# Sequence changes in a minibinder against a Clostridium AraC family protein

The target was an AraC family ligand binding domain-containing protein from Clostridium.

Target sequence: MNKSKINYYYKDMPDKNFFVDIFEVKVNKLGATFEENWHEHLQFFYFIQGSALIRCNYKSIHVKAGDFIIVNSNELHYCESLCDNLIYYIIRVDLSFLFSSQMDSCQTKFMVPLAKNLILFKNLVRNDKDILNCADKIIEEYFSKGLDMNWL

Starting binder sequence: GLIDVKPYYEAMMPFLRRLFGIFLENLPERVEEALEEVRRRGLGEEAEEEVRRRARMAKALVPIILLLIERRFPEMIEEFRERQRRRARRQ

Modelled complex:
């Protein structure tokens, strides 16, 4: 893989003290929904409406409503809408929070890279009601309780 | 007004458990695919054992990570509450 030809995005979490960022994307035309990129955060796409083409490390996956995509840390990814009414959520999670504020920096220095190199998720999760129910609940709590970044 | 983040953390824990559960459910297939690739390339028995070793290590890490998250969340809730109280007093 030649990542030197692709934009590296450093995407800081909007609030440095909160480990998750969630936002809704609504697309009203066909085509790319963002520039192809990669970053250190674990990222998920939860497709609510419509259809799209997701590309992860050069592998293309056709997705539709109800599909859940996992983007591993530093995986190149791209999304192209195949409809004029696409709706999906992006969830970003920074797992390094697990070890940073209350832990020895040596533990953070070794534990996070080890996990990122050994635990690599399959990109497509389809027909798993449990993950979707969980995602629905965290999205509901994130937005309905004022947890969006304007309050943090 | 103070935001109660506890229900959010309580919702996040089952999500993270399911996420890592999916990884564990997929692991046997991922290992077999990796072993097939190693054999196809003729990389030898040491490479096959390395695939198995990495799978064993990943499998052992999952419960440790989940335990660390579970222990950390109550602390993060209290840290959030303290930040809110300090901001409210400065108003």
């Amino acid at each position: 893989m030649n990542k030197s030809k692709i934009n590296y995005y450093y995407k800081d979490m909007p609030d440095k003290n909160f480990f998750v960022d969630i936002f809704e994307v609504k697309v009203n035309k066909l085509g790319a929904t963002f520039e192809e990129n990669w970053h250190e955060h674990l990222q998920f796409f939860y497709f609510i409406q419509g259809s799209a083409l997701i590309r992860c490390n050069y592998k293309s996956i056709h997705v539709k409503a109800g599909d859940f995509i996992i983007v591993n840390s530093n995986e190149l990814h791209y999304c192209e809408s195949l409809c004029d009414n696409l709706i999906y959520y992006i969830i970003r999670v920074d797992l390094s929070f697990l070890f940073s504020s209350q832990m020895d920096s040596c533990q953070t220095k070794f534990m996070v890279p080890l996990a990122k190199n050994l635990i690599l998720f399959k990109n497509l999760v389809r027909n798993d009601k449990d993950i979707l129910n969980c995602a629905d609940k965290i999205i509901e709590e994130y937005f309905s309780k004022g947890l969006d970044m304007n309050w943090l | 007004g103070l935001i109660d983040v506890k229900p959010y953390y309580e919702a996040m824990m089952p999500f993270l458990r399911r996420l890592f559960g999916i990884f564990l459910e997929n692991l046997p297939e991922r290992v077999e695919e990796a072993l097939e690739e190693v054999r196809r390339r003729g990389l030898g028995e040491e490479a096959e054992e390395e695939v198995r070793r990495r799978a064993r290590m990943a499998k052992a890490l999952v419960p440790i990570i989940l335990l660390l998250i579970e222990r950390r969340f109550p602390e993060m809730i209290e840290e959030f509450r303290e930040r809110q109280r300090r901001r409210a007093r400065r108003q």

All structures and binding effects described here were predicted by computation, and experiments might show something different.

1. Judged against the starting design, Y8F was predicted to confer greatly diminished binding. Tyr8, in helix 1 of the binder, had rested against target residues Phe18, Glu141, Tyr142 and Leu147. The change kept the aromatic ring and removed only its hydroxyl, yet the variant could not be placed reliably on the target. No hydrogen bond to the target had been seen for that hydroxyl, so the contacts did not explain the size of the loss. The starting design remained the running best.

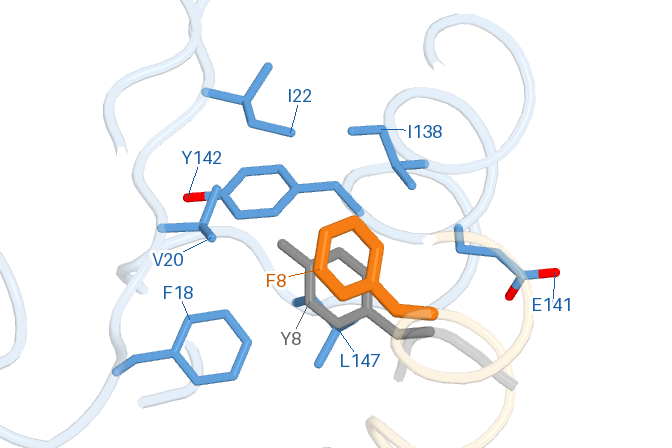
Y8F (old side chain gray, new orange) is overlaid on the earlier pose, with target residues in blue, including Phe18, Glu141, Tyr142 and Leu147. Only one of the repeated predictions is pictured each time, with dashes for its possible hydrogen bonds; the description keeps to bonds found in a majority of the models.

2. Benchmarked against the running best, the A11M/F80W variant ranked far lower for predicted binding. Binder Ala11 in helix 1 had fitted against target Lys137 and Ile138, and binder Phe80 in helix 2 against target Leu152. Both replacements added bulk, and no dependable binding arrangement emerged. Crowding was a plausible cause, but the loss could not be assigned to either change alone. Neither was kept.

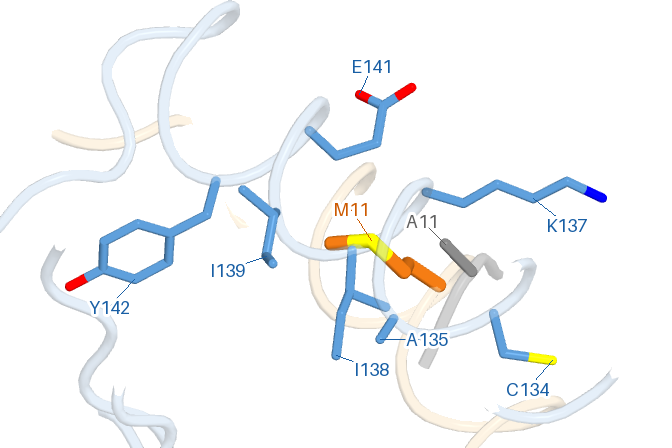
A11M is overlaid on the earlier pose near target Cys134, Lys137, Ile138 and Glu141.

3. When introduced together, F80W and R83Q impaired predicted binding. In helix 2 of the binder, Phe80 had contacted target Leu152 and Arg83 had contacted target Asn17. The variant sat differently on the target, and neither Trp80 nor Gln83 held a consistent contact. The effect of the larger ring could not be separated from that of replacing the long, charged arginine, and both changes were dropped.

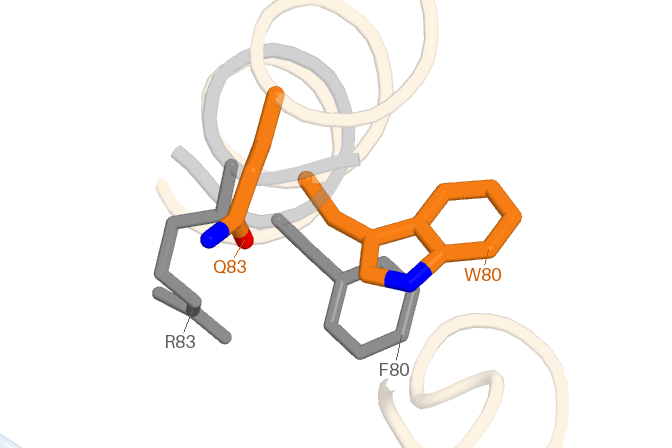
R83Q and F80W are shown with the earlier binder overlaid on the variant's pose, with no target residue near enough to draw.

4. For Y9F, the computed verdict was much worsened binding. Binder Tyr9 in helix 1 had lain against target Phe18 and Phe19. Phenylalanine would ordinarily suit such aromatic neighbours, but the variant had no well-defined position on the target. The contacts offered no reason why losing the hydroxyl should matter so much, and the starting design was retained.

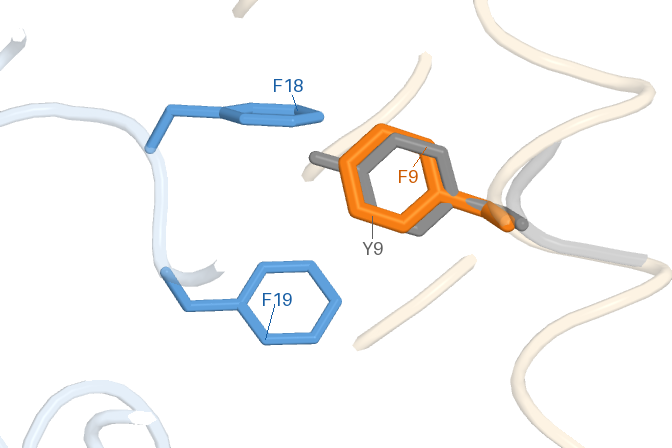
Y9F is overlaid on the earlier pose beside target Phe18 and Phe19.

5. Taken together, Y9F and I69A amounted to a predicted gain for binding. Binder Phe9 contacted target Phe19, where the tyrosine had reached both Phe18 and Phe19. In helix 2, the smaller Ala69 preserved the contact with target Leu98, and binder Phe80 gained one with target Trp151. Since Y9F alone had fared very poorly, adding I69A accounted for the reversal, perhaps by giving the helices room to settle against the target. I69A was not tested alone, so whether Phe9 contributed remained unknown. This variant became the running best.

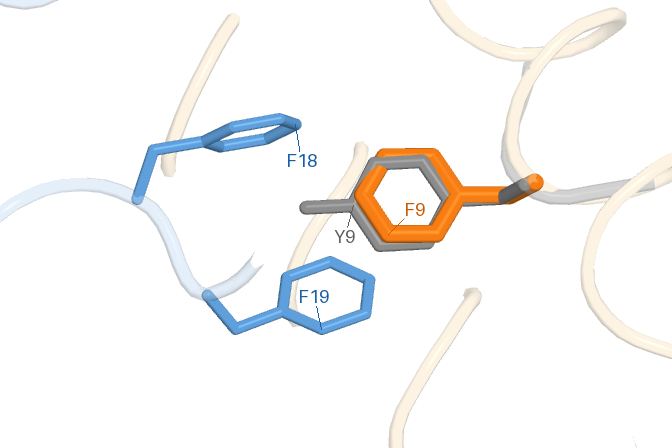
Y9F is shown with target Phe18 and Phe19.

6. The R18Q change appeared to hurt predicted binding. Binder Arg18 in helix 1 had formed a salt bridge with target Asp128 and lain along target Asp130 and Ile131. Gln18 had no consistent partner, and the binder adopted a different pose. A shorter, neutral side chain cannot form that ion pair, which suggested that the charge and reach of arginine helped to position the helix. Arg18 was retained.

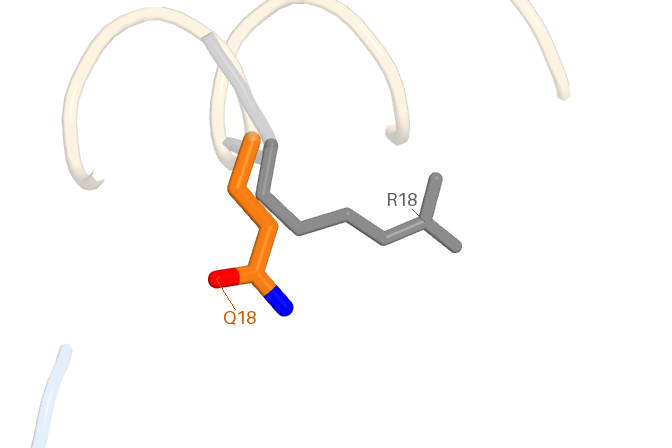
R18Q is shown with the earlier binder overlaid on the variant's pose, with no target residue near enough to draw.

7. Relative to the running best, F23L conferred sharply diminished binding in the predictions. Binder Phe23 in helix 1 had covered a hydrophobic stretch of the target made up of Ile119, Leu120 and Phe121. With leucine there, the binder could not be positioned with confidence. Leucine is also nonpolar, so the site probably depended on the broad, flat surface of the ring as well as its hydrophobicity. The change was discarded.

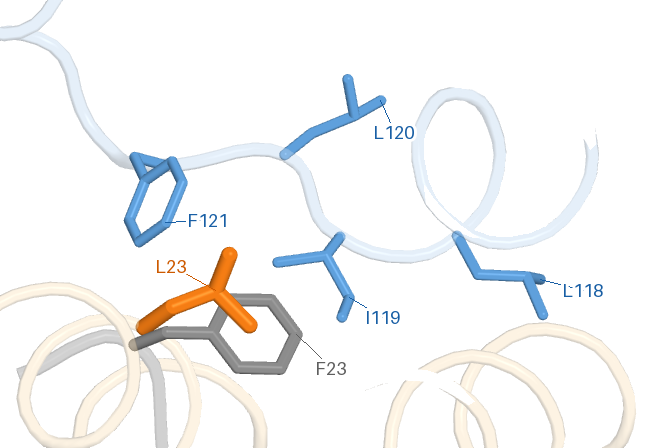
F23L is overlaid on the earlier pose beside target Leu118, Ile119, Leu120 and Phe121.

8. Compared with the running best, the R30Q variant ranked higher for predicted binding. Binder Arg30 in helix 1 had hydrogen-bonded to the backbone of target Leu120 while lying against target Lys122. Gln30 kept the hydrogen bond and gave up the lysine contact. A bond to the backbone needs no formal charge, so glutamine may have preserved the useful interaction while relieving repulsion between two positive side chains. R30Q was carried forward with Y9F and I69A.

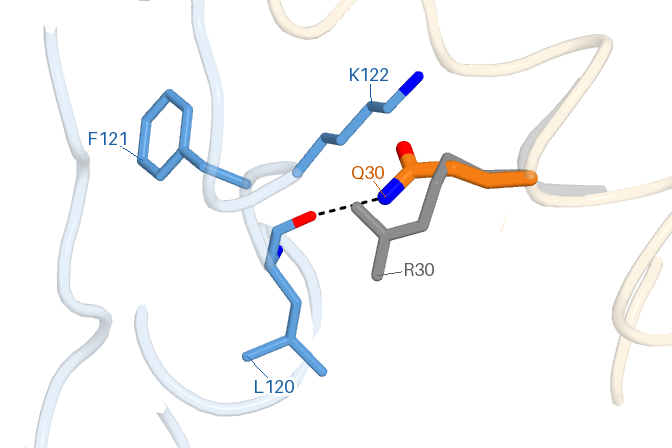
R30Q is shown with target Leu120, Phe121 and Lys122.

9. When introduced into this binder, E29L had essentially no effect on modelled binding. Binder Glu29 in helix 1 had only grazed target Lys122, and Leu29 found no lasting contact. Elsewhere, binder Asn26 came against Lys122, and binder Glu25 no longer sat close to the similarly charged target Asp128. Position 29 seemed too peripheral for a hydrophobic side chain to be buried usefully. The running best was unchanged.

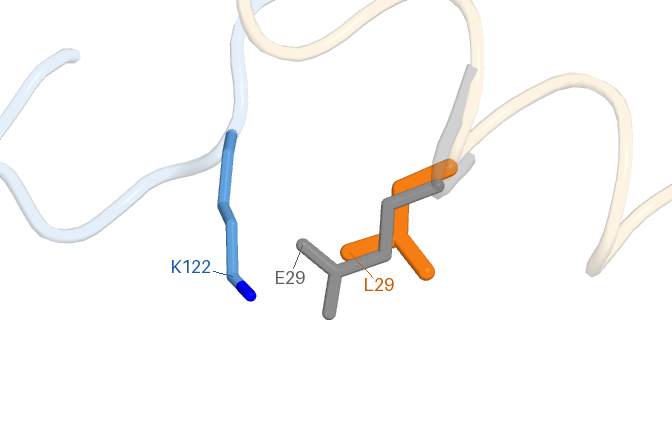
E29L is shown with target Lys122.

10. For E75A, the verdict was that predicted binding held about steady. Binder Glu75 in helix 2 had hydrogen-bonded to Ser101 and Gln102 in a target loop, whereas Ala75 made no regular contact. Binder Arg83 meanwhile gained a salt bridge with target Asp15. That bridge may have compensated, or the lost bonds may have been worth little, as is common where water competes for polar groups. The change was not kept.

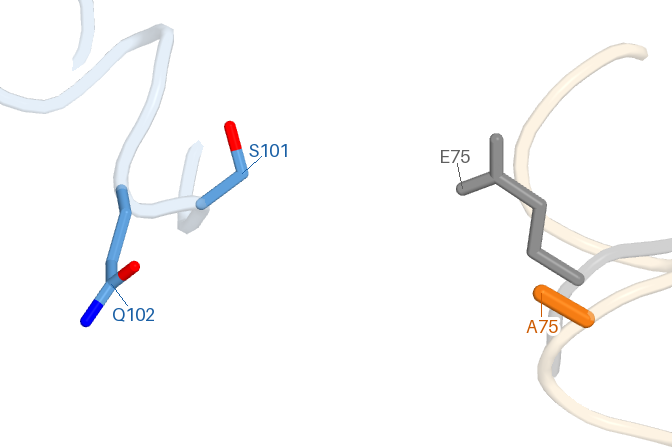
E75A is shown with target Ser101 and Gln102.

11. On balance, R54L made little difference to predicted binding. Binder Arg54 in helix 2 had hydrogen-bonded to the backbone of target Asn117 and leaned on target Leu118; Leu54 kept only the latter contact. Binder Ile3 and Ile64 gained contacts with target Lys145 and Met111, respectively, and binder Leu68 shifted from target Phe99 to Leu98. The hydrogen bond thus appeared dispensable, or replaceable by packing elsewhere. Arg54 stayed in the running best.

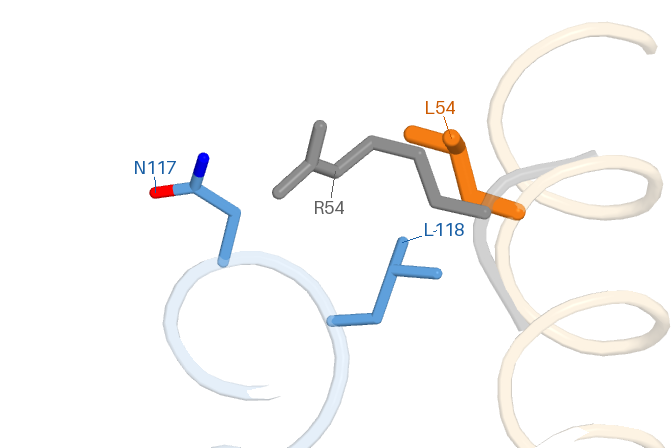
R54L is shown with target Asn117 and Leu118.

12. The E75L change seemed to do almost nothing to computed binding. It again removed the hydrogen bonds from binder Glu75 to target Ser101 and Gln102, and leucine established no contact in their place. No new salt bridge appeared this time, which favored the view that those bonds contributed little. The variant was not adopted.

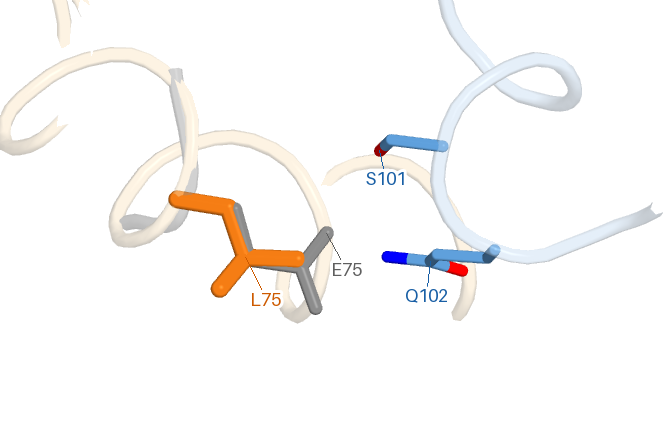
E75L is shown with target Ser101 and Gln102.

13. Judged against the running best, F20R was predicted to confer far weaker binding. Binder Phe20 in helix 1 had nestled against target Ile119 and Phe121, and the arginine variant yielded no reliable complex. The likely cause was the loss of aromatic packing together with the cost of placing a charge against a nonpolar surface. Phe20 was retained.

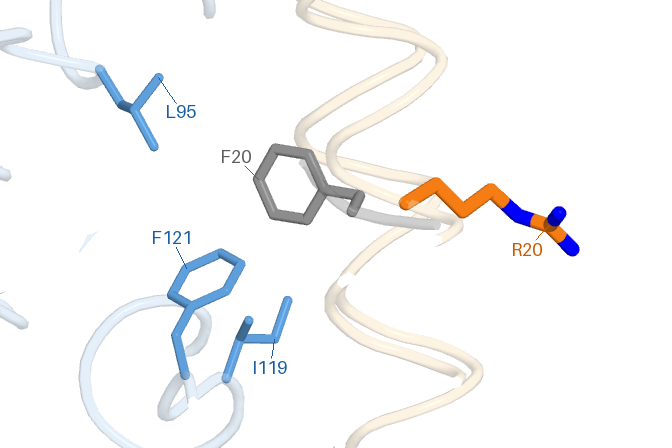
F20R is overlaid on the earlier pose beside target Leu95, Ile119 and Phe121.

14. Benchmarked against the running best, which now carried Y9F, R30Q and I69A, the Y8F variant ranked higher for predicted binding. In this background, binder Tyr8 had contacted target Val20, Ile138, Glu141, Tyr142 and Leu147. Phe8 kept these partners and added target Phe18 and Phe19. Binder Ile3, Phe15 and Phe80 also gained contacts with target Lys145, Ala135 and Leu147, respectively. The same change had been very damaging in the starting design, so the intervening changes had perhaps seated the ring in a more hydrophobic spot, where it fitted better without a hydroxyl. Y8F joined the running best.

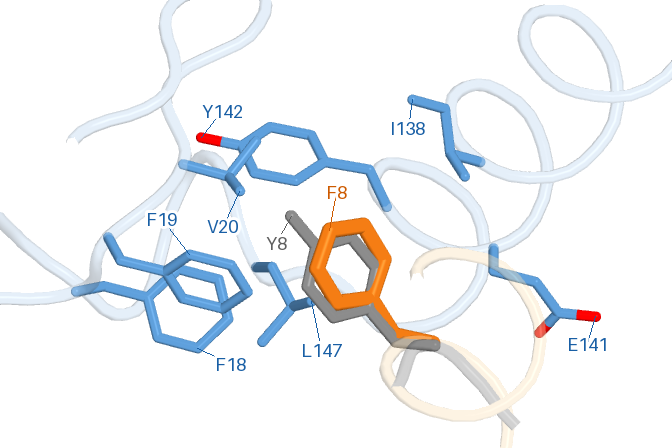
Y8F is shown with target Phe18, Phe19, Val20, Ile138, Glu141, Tyr142 and Leu147.

15. When introduced together, Q30V and A69G had little effect on predicted binding. Binder Val30 lost the hydrogen bond to the backbone of target Leu120 and rested on target Lys122, while binder Gly69 only brushed target Leu98, against which alanine had packed. Lys122 also gained a contact with binder Asn26 and a salt bridge with binder Glu29, and binder Ile3 parted from target Lys145. Gains and losses may have cancelled, although the two changes were not tested separately. Neither was carried forward.

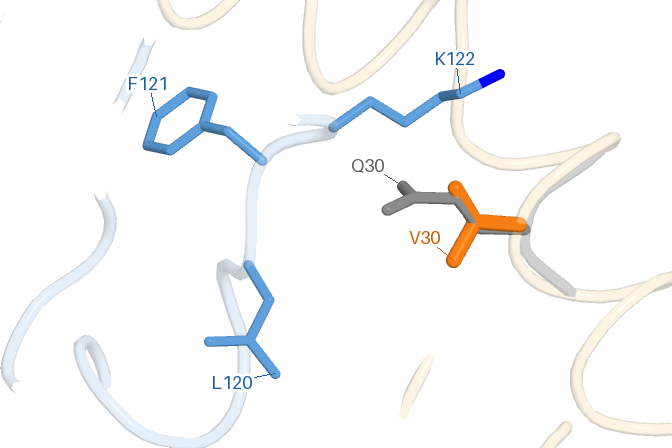
Q30V is shown with target Leu120, Phe121 and Lys122.

16. The computed verdict on E75N was roughly unchanged binding. Binder Glu75 had by now been hydrogen-bonded only to target Ser101, and the shorter, neutral asparagine made no persistent contact. As with alanine and leucine, the result suggested that the interface depended little on this side chain. Glu75 was retained.

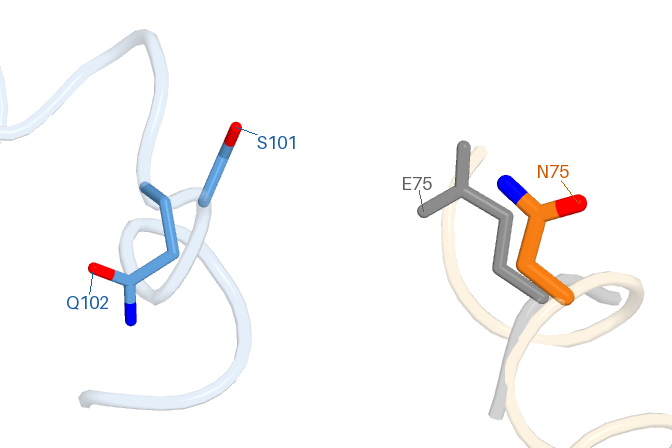
E75N is shown with target Ser101 and Gln102.

17. Taken together, P7F and L19Q represented a large loss for predicted binding. In helix 1 of the binder, Pro7 had only skimmed target Glu141 and Lys145, whereas Leu19 had been seated against target Phe44, Ile70 and Phe121. The variant took up a different pose, in which Phe7 had no stable partner and Gln19 lay against target Phe99. A polar amide was probably a poor match for the hydrophobic site that leucine had occupied, but a contribution from P7F could not be excluded. Both changes were dropped.

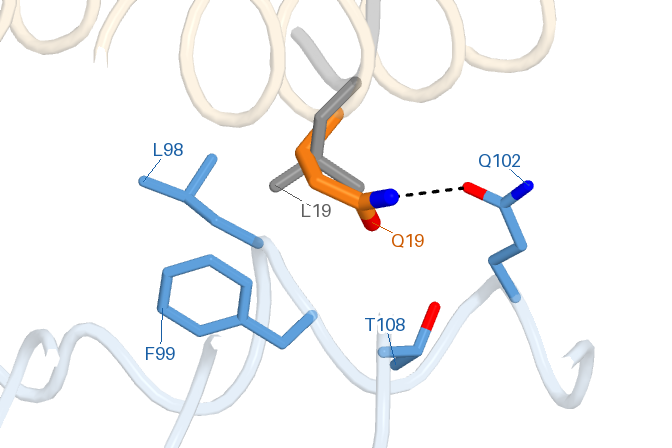
L19Q is shown with the earlier binder overlaid on the variant's pose, near target Leu98, Phe99, Gln102 and Thr108.

The best design overall was variant 14, which carried Y8F, Y9F, R30Q and I69A. It ranked far above the starting design for predicted binding, and its interface was modelled with confidence.

Final binder sequence: GLIDVKPFFEAMMPFLRRLFGIFLENLPEQVEEALEEVRRRGLGEEAEEEVRRRARMAKALVPIILLLAERRFPEMIEEFRERQRRRARRQ

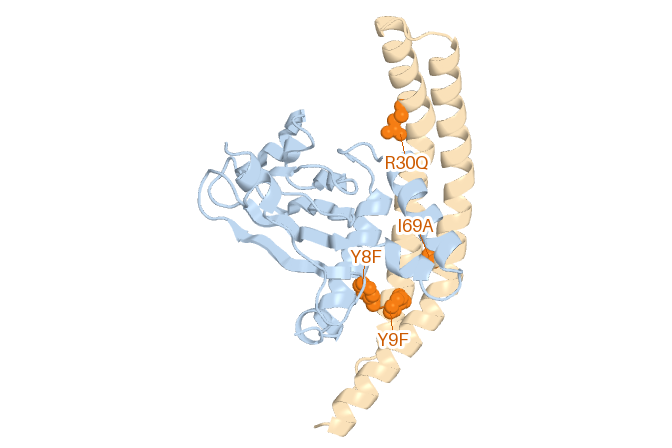
The final complex is shown with the target in pale blue, the binder in pale orange and the side chains that differed from the start as orange spheres.

Overall, the predictions favored a binder that presented a hydrophobic, largely aromatic face along helix 1. Binder Phe8, Phe9 and Met12 met the target around Phe18, Phe19 and Val20, while binder Phe15 and Leu19 covered the patch around target Phe44. Binder Phe20 and Phe23 lay against target Ile119 and Phe121. Single changes supported phenylalanine at positions 20 and 23 and arginine at position 18, opposite target Asp128. The roles of Met12 and Phe15 rested on contacts alone.

Around this core, the predictions favored neutral glutamine over arginine at binder position 30, near target Lys122, and a small side chain at position 69, facing target Leu98, at least alongside Phe9. Binder positions 29, 54 and 75 tolerated the replacements tried but gained nothing from them. The predictions argued against a positive charge at position 20, a smaller aliphatic side chain at 23 and loss of the salt bridge at 18. Polarity at 19 and extra bulk at 11 or 80 also looked unfavorable, though only in paired changes. Phenylalanine at positions 8 and 9 was favored only in combination with other changes, and either replacement alone in the starting design was strongly disfavored.